A histidine on a loop near the N-terminus marks one side of the site on this target, an Activator of Hsp90 ATPase homologue 1/2-like C-terminal domain-containing protein from Bacillales. Beside it lie β-strands mixing small hydrophobic residues with polar amides. The binder is an 89-residue minibinder. All structures and binding outcomes here are computed predictions, not assay measurements.

Target: MNEQGLTHGAFQIEKEVTIHASPQKVFEALTRDIGQWWAYRLCGEGSRMTMDPHPGGKFLEEGIKGANALWGTVQYVKENEEIRLNGLLGMIGAVNSAYAFKLEPKGDATVLKLTHQAVGLIDPEWEKMHAEGWEELLGDFLKNYLEHGKRPEIE

Starting binder: EIEGYEYSITFSGSEAEVDDDYGGVSYIKFTVTDEDGNVIMFVTLYEYEDKYYLAIMYFNGDQQEYSKEEVEDEDEAFAIVEEILEEIQ

Structure prediction before any mutation:
Amino acid sequence: MNEQGLTHGAFQIEKEVTIHASPQKVFEALTRDIGQWWAYRLCGEGSRMTMDPHPGGKFLEEGIKGANALWGTVQYVKENEEIRLNGLLGMIGAVNSAYAFKLEPKGDATVLKLTHQAVGLIDPEWEKMHAEGWEELLGDFLKNYLEHGKRPEIE
Amino acid sequence: EIEGYEYSITFSGSEAEVDDDYGGVSYIKFTVTDEDGNVIMFVTLYEYEDKYYLAIMYFNGDQQEYSKEEVEDEDEAFAIVEEILEEIQ
Repeated sequence: MNEQGLTHGAFQIEKEVTIHASPQKVFEALTRDIGQWWAYRLCGEGSRMTMDPHPGGKFLEEGIKGANALWGTVQYVKENEEIRLNGLLGMIGAVNSAYAFKLEPKGDATVLKLTHQAVGLIDPEWEKMHAEGWEELLGDFLKNYLEHGKRPEIE
Repeated sequence: EIEGYEYSITFSGSEAEVDDDYGGVSYIKFTVTDEDGNVIMFVTLYEYEDKYYLAIMYFNGDQQEYSKEEVEDEDEAFAIVEEILEEIQ
């Protein structure tokens, strides 16, 4: 561990959420509508988020005051089934990070599976922080957006 | 350099600007893309406790995989990158 408390390492986070909506509606929420429920922002209140669901497409945040953040670049898409991205999700420095959303129908609902991998020089707090963040983003914000039309407060 | 393969290497801003702001660590990041513009590999070479490390994320078929290894120098780092690229062809 260096003086800033970083260490070389890796982590993997897996989350699963059942959402009472079709795979198509979940996929649209993850892509077209991501800015409506993804409440964590790096570029300040009022920023606009977009997700272009094609290889090379960007999960991009654009702030009002000139800040811009790339949350990820799309690596693979199978419409209504899977989207994979590489992106840092707020981490910085000598780290690589990739995450994927996989959708499986279950009756009238969808099981959303999130996998997030990071490797490199890691802050020991990052795994817990991201695991809690994914639980809130997917298990609360996305789920309530799709099931109840609720939009979370943007941070 | 990765010659003899139909790939492009794009540096993600780190080679031209070695950045030690976070963690007090020098590092270089780059991506490797195929002929169609799909990014197939993300590479970070960094220094930690006076040693060099190579962290790679890549696709192997439908699976996204990672590797991290201690390396002695840049030549070894690029040899590993080339080896992985040959395997995923």

That histidine is the target's His8. Each step mutates the parent sequence, meaning the best binder so far. Mutated residues always belong to the binder, and the residues they touch to the target.

## Step 1: Aromatics on strand 4

The starting binder has no reliable pose, so we cannot say what Tyr53 or Phe59 touches. If you make p.Tyr53Phe + p.Phe59Tyr, predicted binding goes up, and this becomes the parent sequence. Phe53 rests against the target's His8, while Tyr59 only grazes Gln75. Ring packing on the histidine may help, but the mutations are not separated.

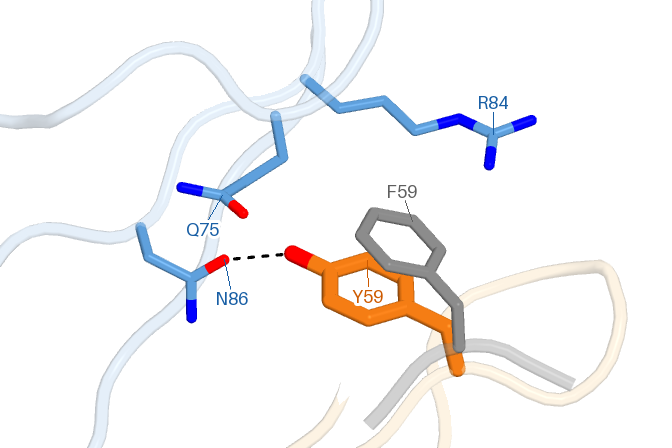
p.Phe59Tyr near Gln75, Arg84 and Asn86, with the old side chain gray, the new one orange and target residues blue. In every panel, a dashed line is a polar contact in that particular model; the description keeps to bonds found in a majority of the models.

## Step 2: Positions 23, 42 and 55

In p.Gly23His + p.Phe42Trp + p.Ala55Leu, the loop glycine only brushes the target's Gln4. Phe42, on strand 3, lies against Gln75 and Asn86, and Ala55, on strand 4, against Val119; both hydrogen-bond to Asn96 through their backbones. The combination compromises predicted affinity, and the parent stays. No reliable pose emerges. Every replacement is larger, so crowding is plausible.

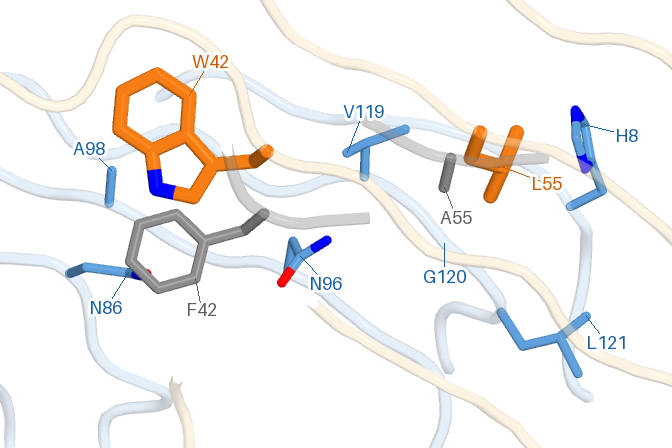
p.Phe42Trp and p.Ala55Leu with target residues including Asn86, Asn96 and Val119.

## Step 3: Around the target's Asn96

Next comes p.Phe42Asn + p.Thr44Leu + p.Met57Leu. Phe42 sits as before, Thr44 touches Ala94 and hydrogen-bonds to Asn96, and Met57 covers Asn96 to Ala98, Gln117 and Ala118. Upon these mutations, the complex is predicted to form far more readily, and all three are kept.

Asn42 hydrogen-bonds to Gln75 while retaining the backbone bond to Asn96. Leu44 spreads over Ala94 to Asn96, and Leu57 over Asn96 to Ala98 and Val119. The likely gain is better matching: an amide among amides, and leucines over small hydrophobic residues.

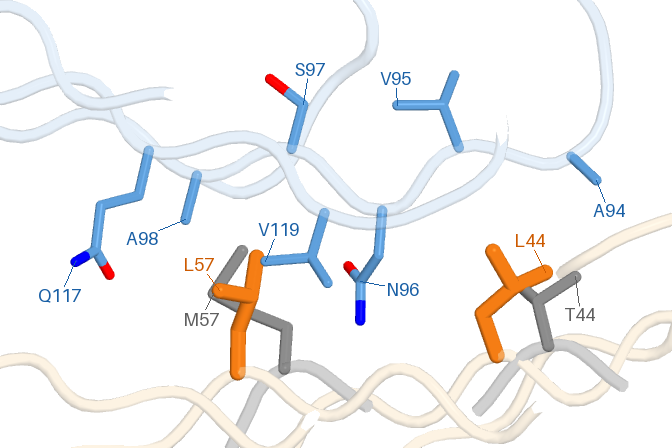
p.Met57Leu and p.Thr44Leu with target residues Ala94 to Ala98, Gln117 and Val119.

## Step 4: Lysine on strand 2

Lys29 hydrogen-bonds to the backbone of the target's Val95. With p.Lys29Met, the binder is predicted to hold about as tightly as the parent, which stays. Methionine gives up the bond and leans on Asn96, apparently an even trade.

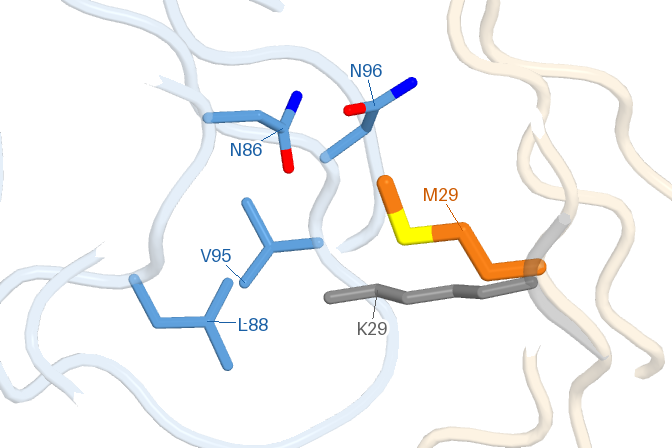
p.Lys29Met near the target's Asn86, Leu88, Val95 and Asn96.

## Step 5: Positions 9, 27 and 44

In p.Ile9Leu + p.Tyr27Phe + p.Leu44Val, Ile9 on strand 1 has no steady contact, Tyr27 on strand 2 touches Ala94, and Leu44 spans Ala94 to Asn96. Make these changes and predicted binding drops sharply, so they are discarded. Leu9 remains uninvolved and Phe27 adds Gly93, but Val44 misses Val95, and the binder's Asn42 switches its hydrogen bond from Gln75 to Asn86. Valine may be too short to fill this space.

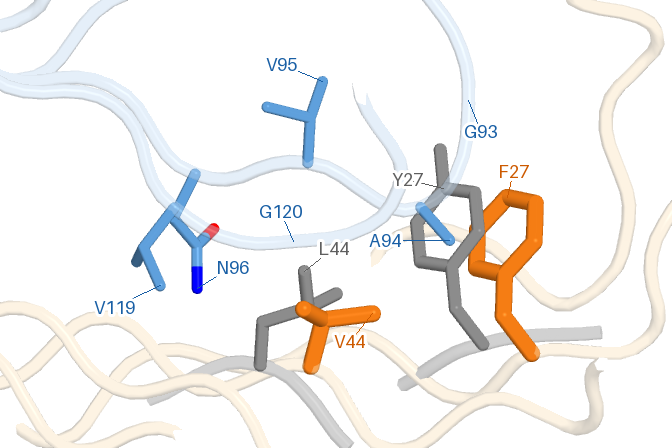
p.Leu44Val and p.Tyr27Phe with target residues including Gly93 to Asn96.

## Step 6: Tyrosines on strands 3 and 5

Tyr48 contacts the target's Leu121, and Tyr66 lies on Ala10 and Val119. The p.Tyr48Glu + p.Tyr66Ile pair boosts predicted affinity and enters the parent sequence. Glu48 keeps Leu121 and hydrogen-bonds to Asn2 and His8, both natural partners for a carboxylate. Ile66 holds the old hydrophobic contacts and adds Gln117. Either could account for the gain.

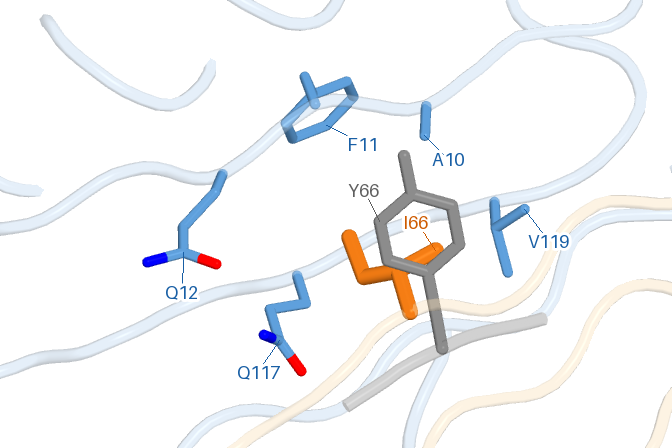
p.Tyr66Ile with the target's Ala10, Phe11, Gln12, Gln117 and Val119.

## Step 7: Positions 29 and 42

Lys29 bonds to the Val95 backbone, and Asn42 now hydrogen-bonds to both Gln75 and Asn86. Upon p.Lys29Tyr + p.Asn42His, the modelled complex forms far less readily, and the parent stands. There is no dependable pose to inspect. Histidine can hydrogen-bond, but its ring may not reproduce the amide's geometry, and tyrosine adds bulk nearby.

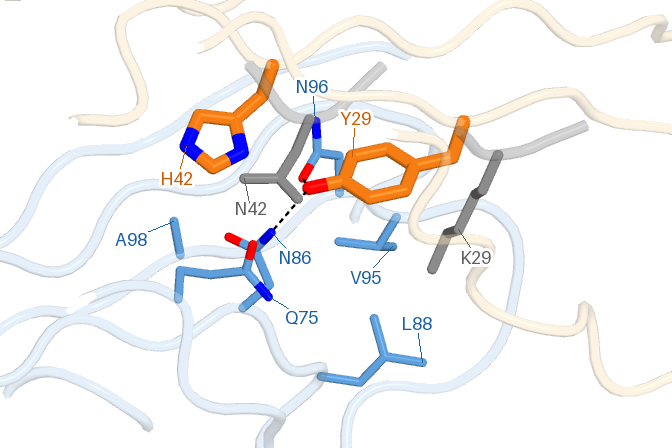
p.Asn42His and p.Lys29Tyr with target residues including Gln75, Asn86 and Val95.

## Step 8: Positions 42, 46 and 59

Here we have p.Asn42Thr + p.Tyr46Thr + p.Tyr59Gln. Asn42 bridges Gln75 and Asn86, and Tyr59 rests on Arg84. Tyr46, on strand 3, hydrogen-bonds to His8 and nestles against it, Ala94, Gly120 and Leu121. This variant is predicted to bind far more loosely and is dropped. No convincing pose remains, perhaps because threonine cannot reach the partners at either position.

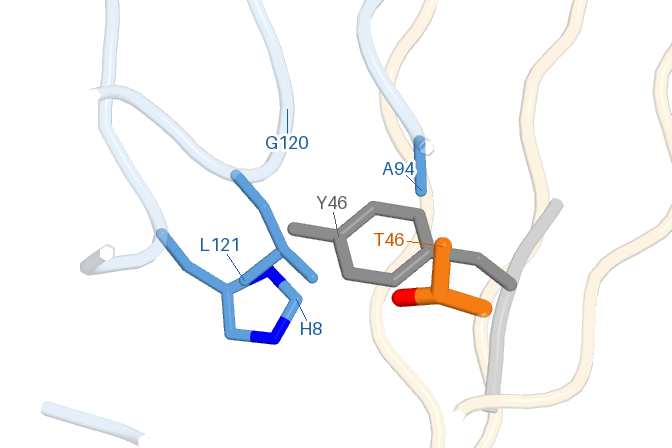
p.Tyr46Thr with the target's His8, Ala94, Gly120 and Leu121.

## Step 9: Positions 19 and 46

Asp19, in a loop, touches the target's Ile92, while Tyr46 sits against His8 and its neighbors. If you make p.Asp19Phe + p.Tyr46Gln, predicted binding goes down, so the parent stays. Phe19 contacts Gly93 instead. Gln46 still hydrogen-bonds to His8 but packs only against Ala94, and the binder's Glu48 loses its bonds to Asn2 and His8. This suggests a hydrogen bond alone cannot replace the ring.

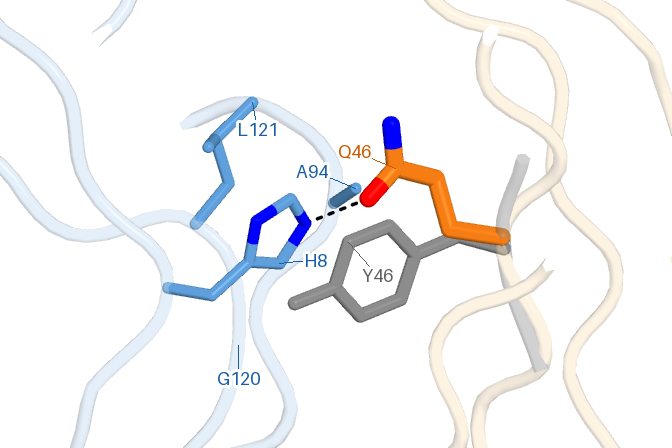
p.Tyr46Gln with the target's His8, Ala94, Gly120 and Leu121.

## Step 10: Lysine on strand 5

Lys68 lies against the target's Gly9 and Val119. The p.Lys68Leu mutation boosts predicted affinity and is carried forward. Leucine keeps both contacts and adds His8. Here the credit belongs to one mutation: this patch probably prefers a branched hydrocarbon to a flexible chain ending in a charge.

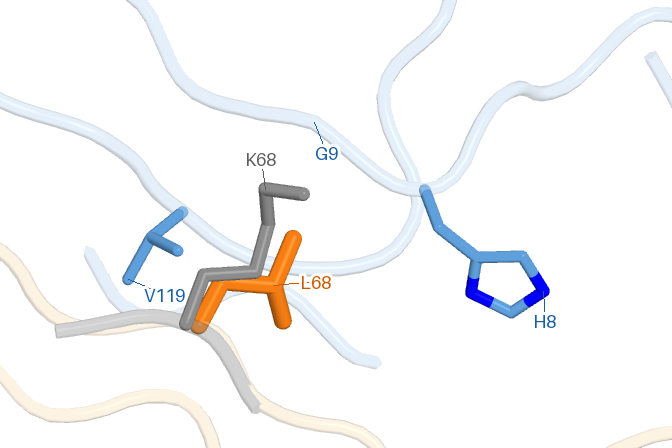
p.Lys68Leu with the target's His8, Gly9 and Val119.

## Step 11: Positions 46 and 59

Tyr46 currently hydrogen-bonds to His8 and the Gly120 backbone, and Tyr59 leans on Arg84. Upon p.Tyr46His + p.Tyr59Glu, the complex is predicted to form much less readily, and neither is kept. Glu59 makes a salt bridge with Arg84, and His46 retains the His8 bond but loses Gly120. The binder's Asn42 and Glu48 also lose their bonds to Asn86 and His8, respectively. The salt bridge apparently cannot offset these disturbances.

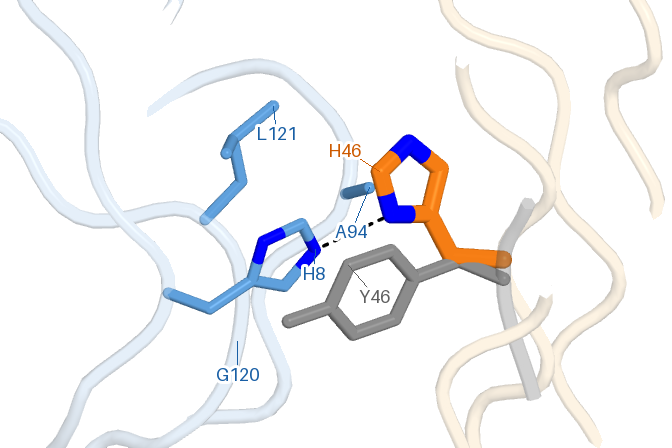
p.Tyr46His with the target's His8, Ala94, Gly120 and Leu121.

## Step 12: Positions 42 and 57

Asn42 bonds to Gln75, Asn86 and Asn96, while Leu57 covers Asn96 to Ala98 and Val119. With p.Asn42Asp + p.Leu57Met, the binder is expected to hold far more loosely, and the parent remains. Met57 actually touches more of the target, but Asp42 keeps only its bond to Asn86, and the backbone bonds from the binder's Ala55 and Gln64 disappear. Aspartate's side chain adds charge and cannot donate a hydrogen bond, which may unsettle this network.

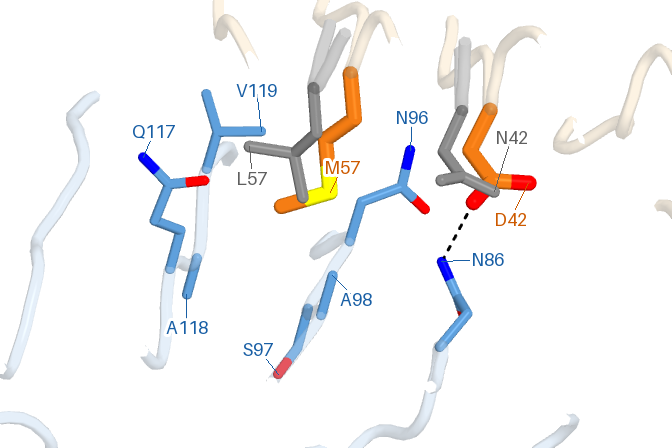
p.Leu57Met and p.Asn42Asp with target residues including Asn86, Asn96, Gln117 and Val119.

## Step 13: Positions 16, 27 and 64

In p.Ala16Asp + p.Tyr27Met + p.Gln64Pro, the loop alanine has no steady contact, Tyr27 touches Ala94, and the backbone of Gln64, on strand 5, bonds to Gln117. Make these mutations and predicted binding goes up, giving a new parent sequence. Asp16 stays uninvolved, Met27 covers Gly93 and Ala94, and Pro64 only skims Thr115 and Gln117.

Elsewhere, the backbones of the binder's Val39 and Asp62 gain bonds to Gln75 and Lys102, respectively, while Tyr46 loses its bond to Gly120. The binder may be settling differently, but the contacts single out no one mutation.

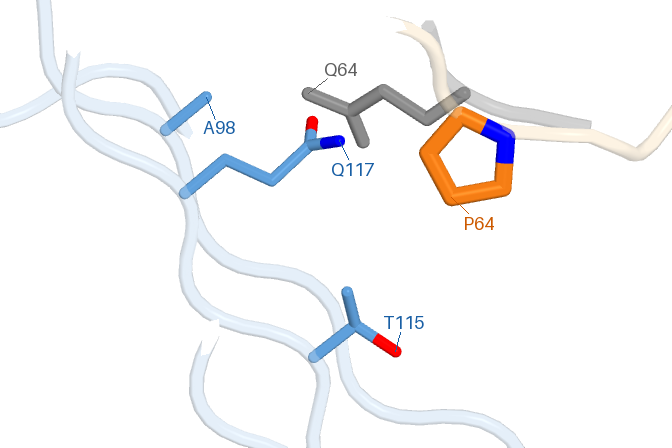
p.Gln64Pro near the target's Ala98, Thr115 and Gln117.

## Step 14: An exchange along strand 3

The pair p.Asn42Leu + p.Leu44Asn swaps the amide facing Gln75 and Asn86 with the leucine over Ala94 to Asn96. It severely compromises predicted affinity and is discarded. Leu42 touches Asn86 without any hydrogen bonds, Asn44 makes only glancing contact, and the binder's Ala55 loses its bond to Asn96. Composition is unchanged, so placement seems to be what counts.

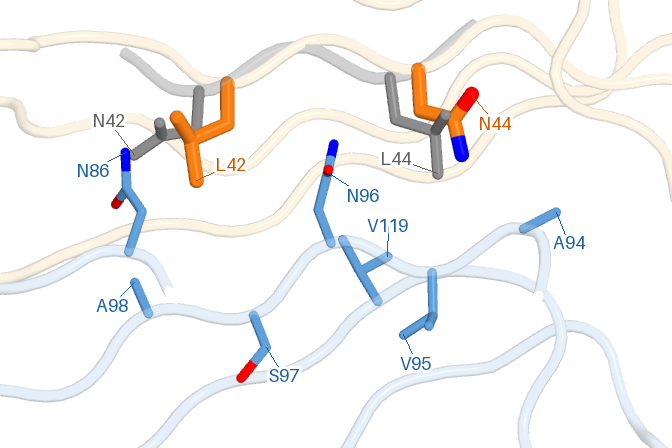
p.Asn42Leu and p.Leu44Asn with target residues including Asn86 and Ala94 to Asn96.

## Step 15: Around the target's His8

Tyr46, Glu48 and Phe53 all contact His8, the first two through hydrogen bonds. Upon p.Tyr46Trp + p.Glu48Gln + p.Phe53Leu, the modelled complex forms far less readily, and the parent stands. No pose can be trusted. Enlarging one ring, removing another and neutralizing the carboxylate plausibly dismantles the cradle around the histidine.

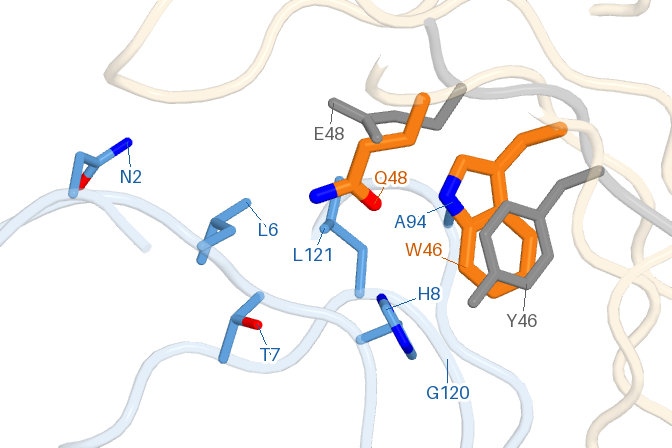
p.Tyr46Trp and p.Glu48Gln with target residues including Asn2, His8 and Leu121.

## Step 16: Positions 29, 46 and 55

In p.Lys29Gly + p.Tyr46Phe + p.Ala55Leu, Lys29 by now only grazes Leu88 and Val95, Tyr46 bonds to His8, and Ala55 touches Val119 and Asn96. The variant is predicted to bind much more loosely and is set aside. Again there is no reliable pose. Phenylalanine lacks the hydroxyl, glycine may loosen strand 2, and leucine at 55 accompanies a lost pose here as in step 2.

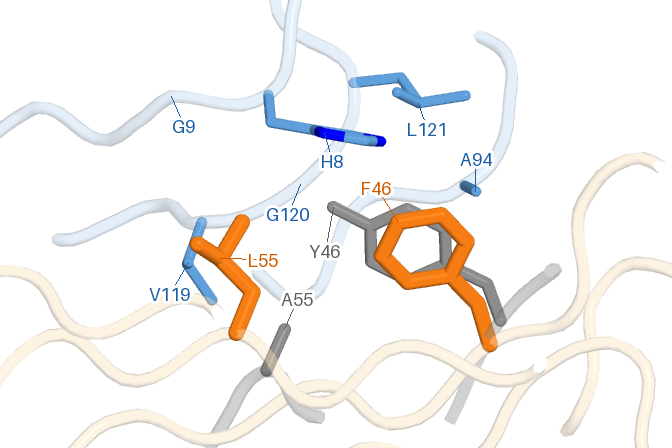
p.Tyr46Phe and p.Ala55Leu with target residues including His8, Val119 and Gly120.

## Step 17: Isoleucine on strand 1

Ile9 has no steady contact with the target. If you make p.Ile9Leu alone, predicted binding stays about the same, and the parent is retained. Leucine makes no steady contact either, although the binder's Tyr46 trades its Leu121 contact for a bond to the Gly120 backbone. The loss in step 5 therefore probably came from the other mutations.

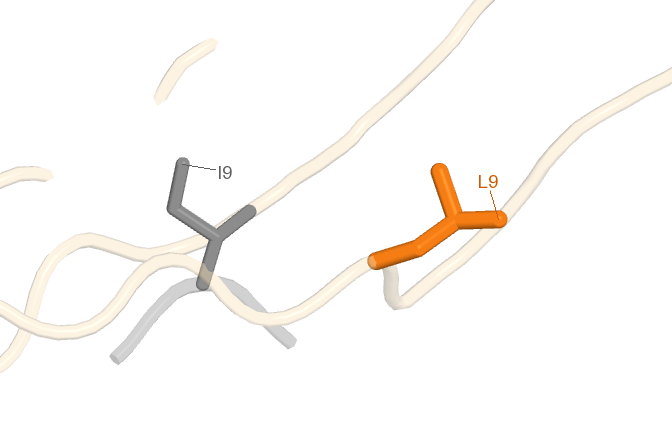
p.Ile9Leu with the old binder laid onto the new pose and no target residue close enough to draw.

## What the target wants

The best design comes from step 13 and carries the mutations of steps 1, 3, 6, 10 and 13. It has a confidently modelled interface and is predicted to bind far better than the start.

Final binder: EIEGYEYSITFSGSEDEVDDDYGGVSMIKFTVTDEDGNVIMNVLLYEEEDKYFLAILYYNGDQPEISLEEVEDEDEAFAIVEEILEEIQ

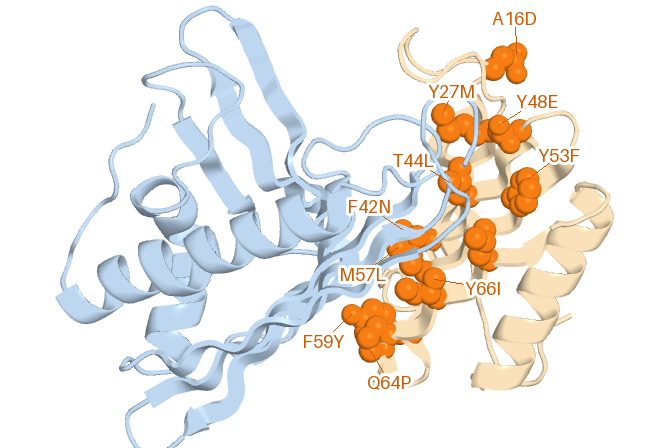
The final complex, with the target pale blue, the binder pale orange and side chains that differ from the start as orange spheres.

The predictions favor an interface carried by binder strands 3 to 5, though most mutations came in groups, so individual preferences are largely inferred. Facing the target's Gln75 and Asn86, position 42 suits a small neutral amide that can both donate and accept hydrogen bonds. Around His8, the favored set is Tyr46, offering a ring and a hydroxyl, with Glu48 for polar bonds and Phe53 for packing.

Between these polar anchors and along strand 5, the predictions favor aliphatic side chains: Leu44 over the target's Ala94 and Val95, and Leu57, Ile66 and Leu68 around Val119. Position 55 seems best kept small, with its backbone close to Asn96. Methionine at 29 and leucine at 9 make little difference.

The changes to avoid are replacing Asn42 or Tyr46, shortening Leu44 or making it polar, and enlarging Ala55. Extra contacts, even a salt bridge to Arg84, do not rescue predicted binding when the polar anchors are disturbed.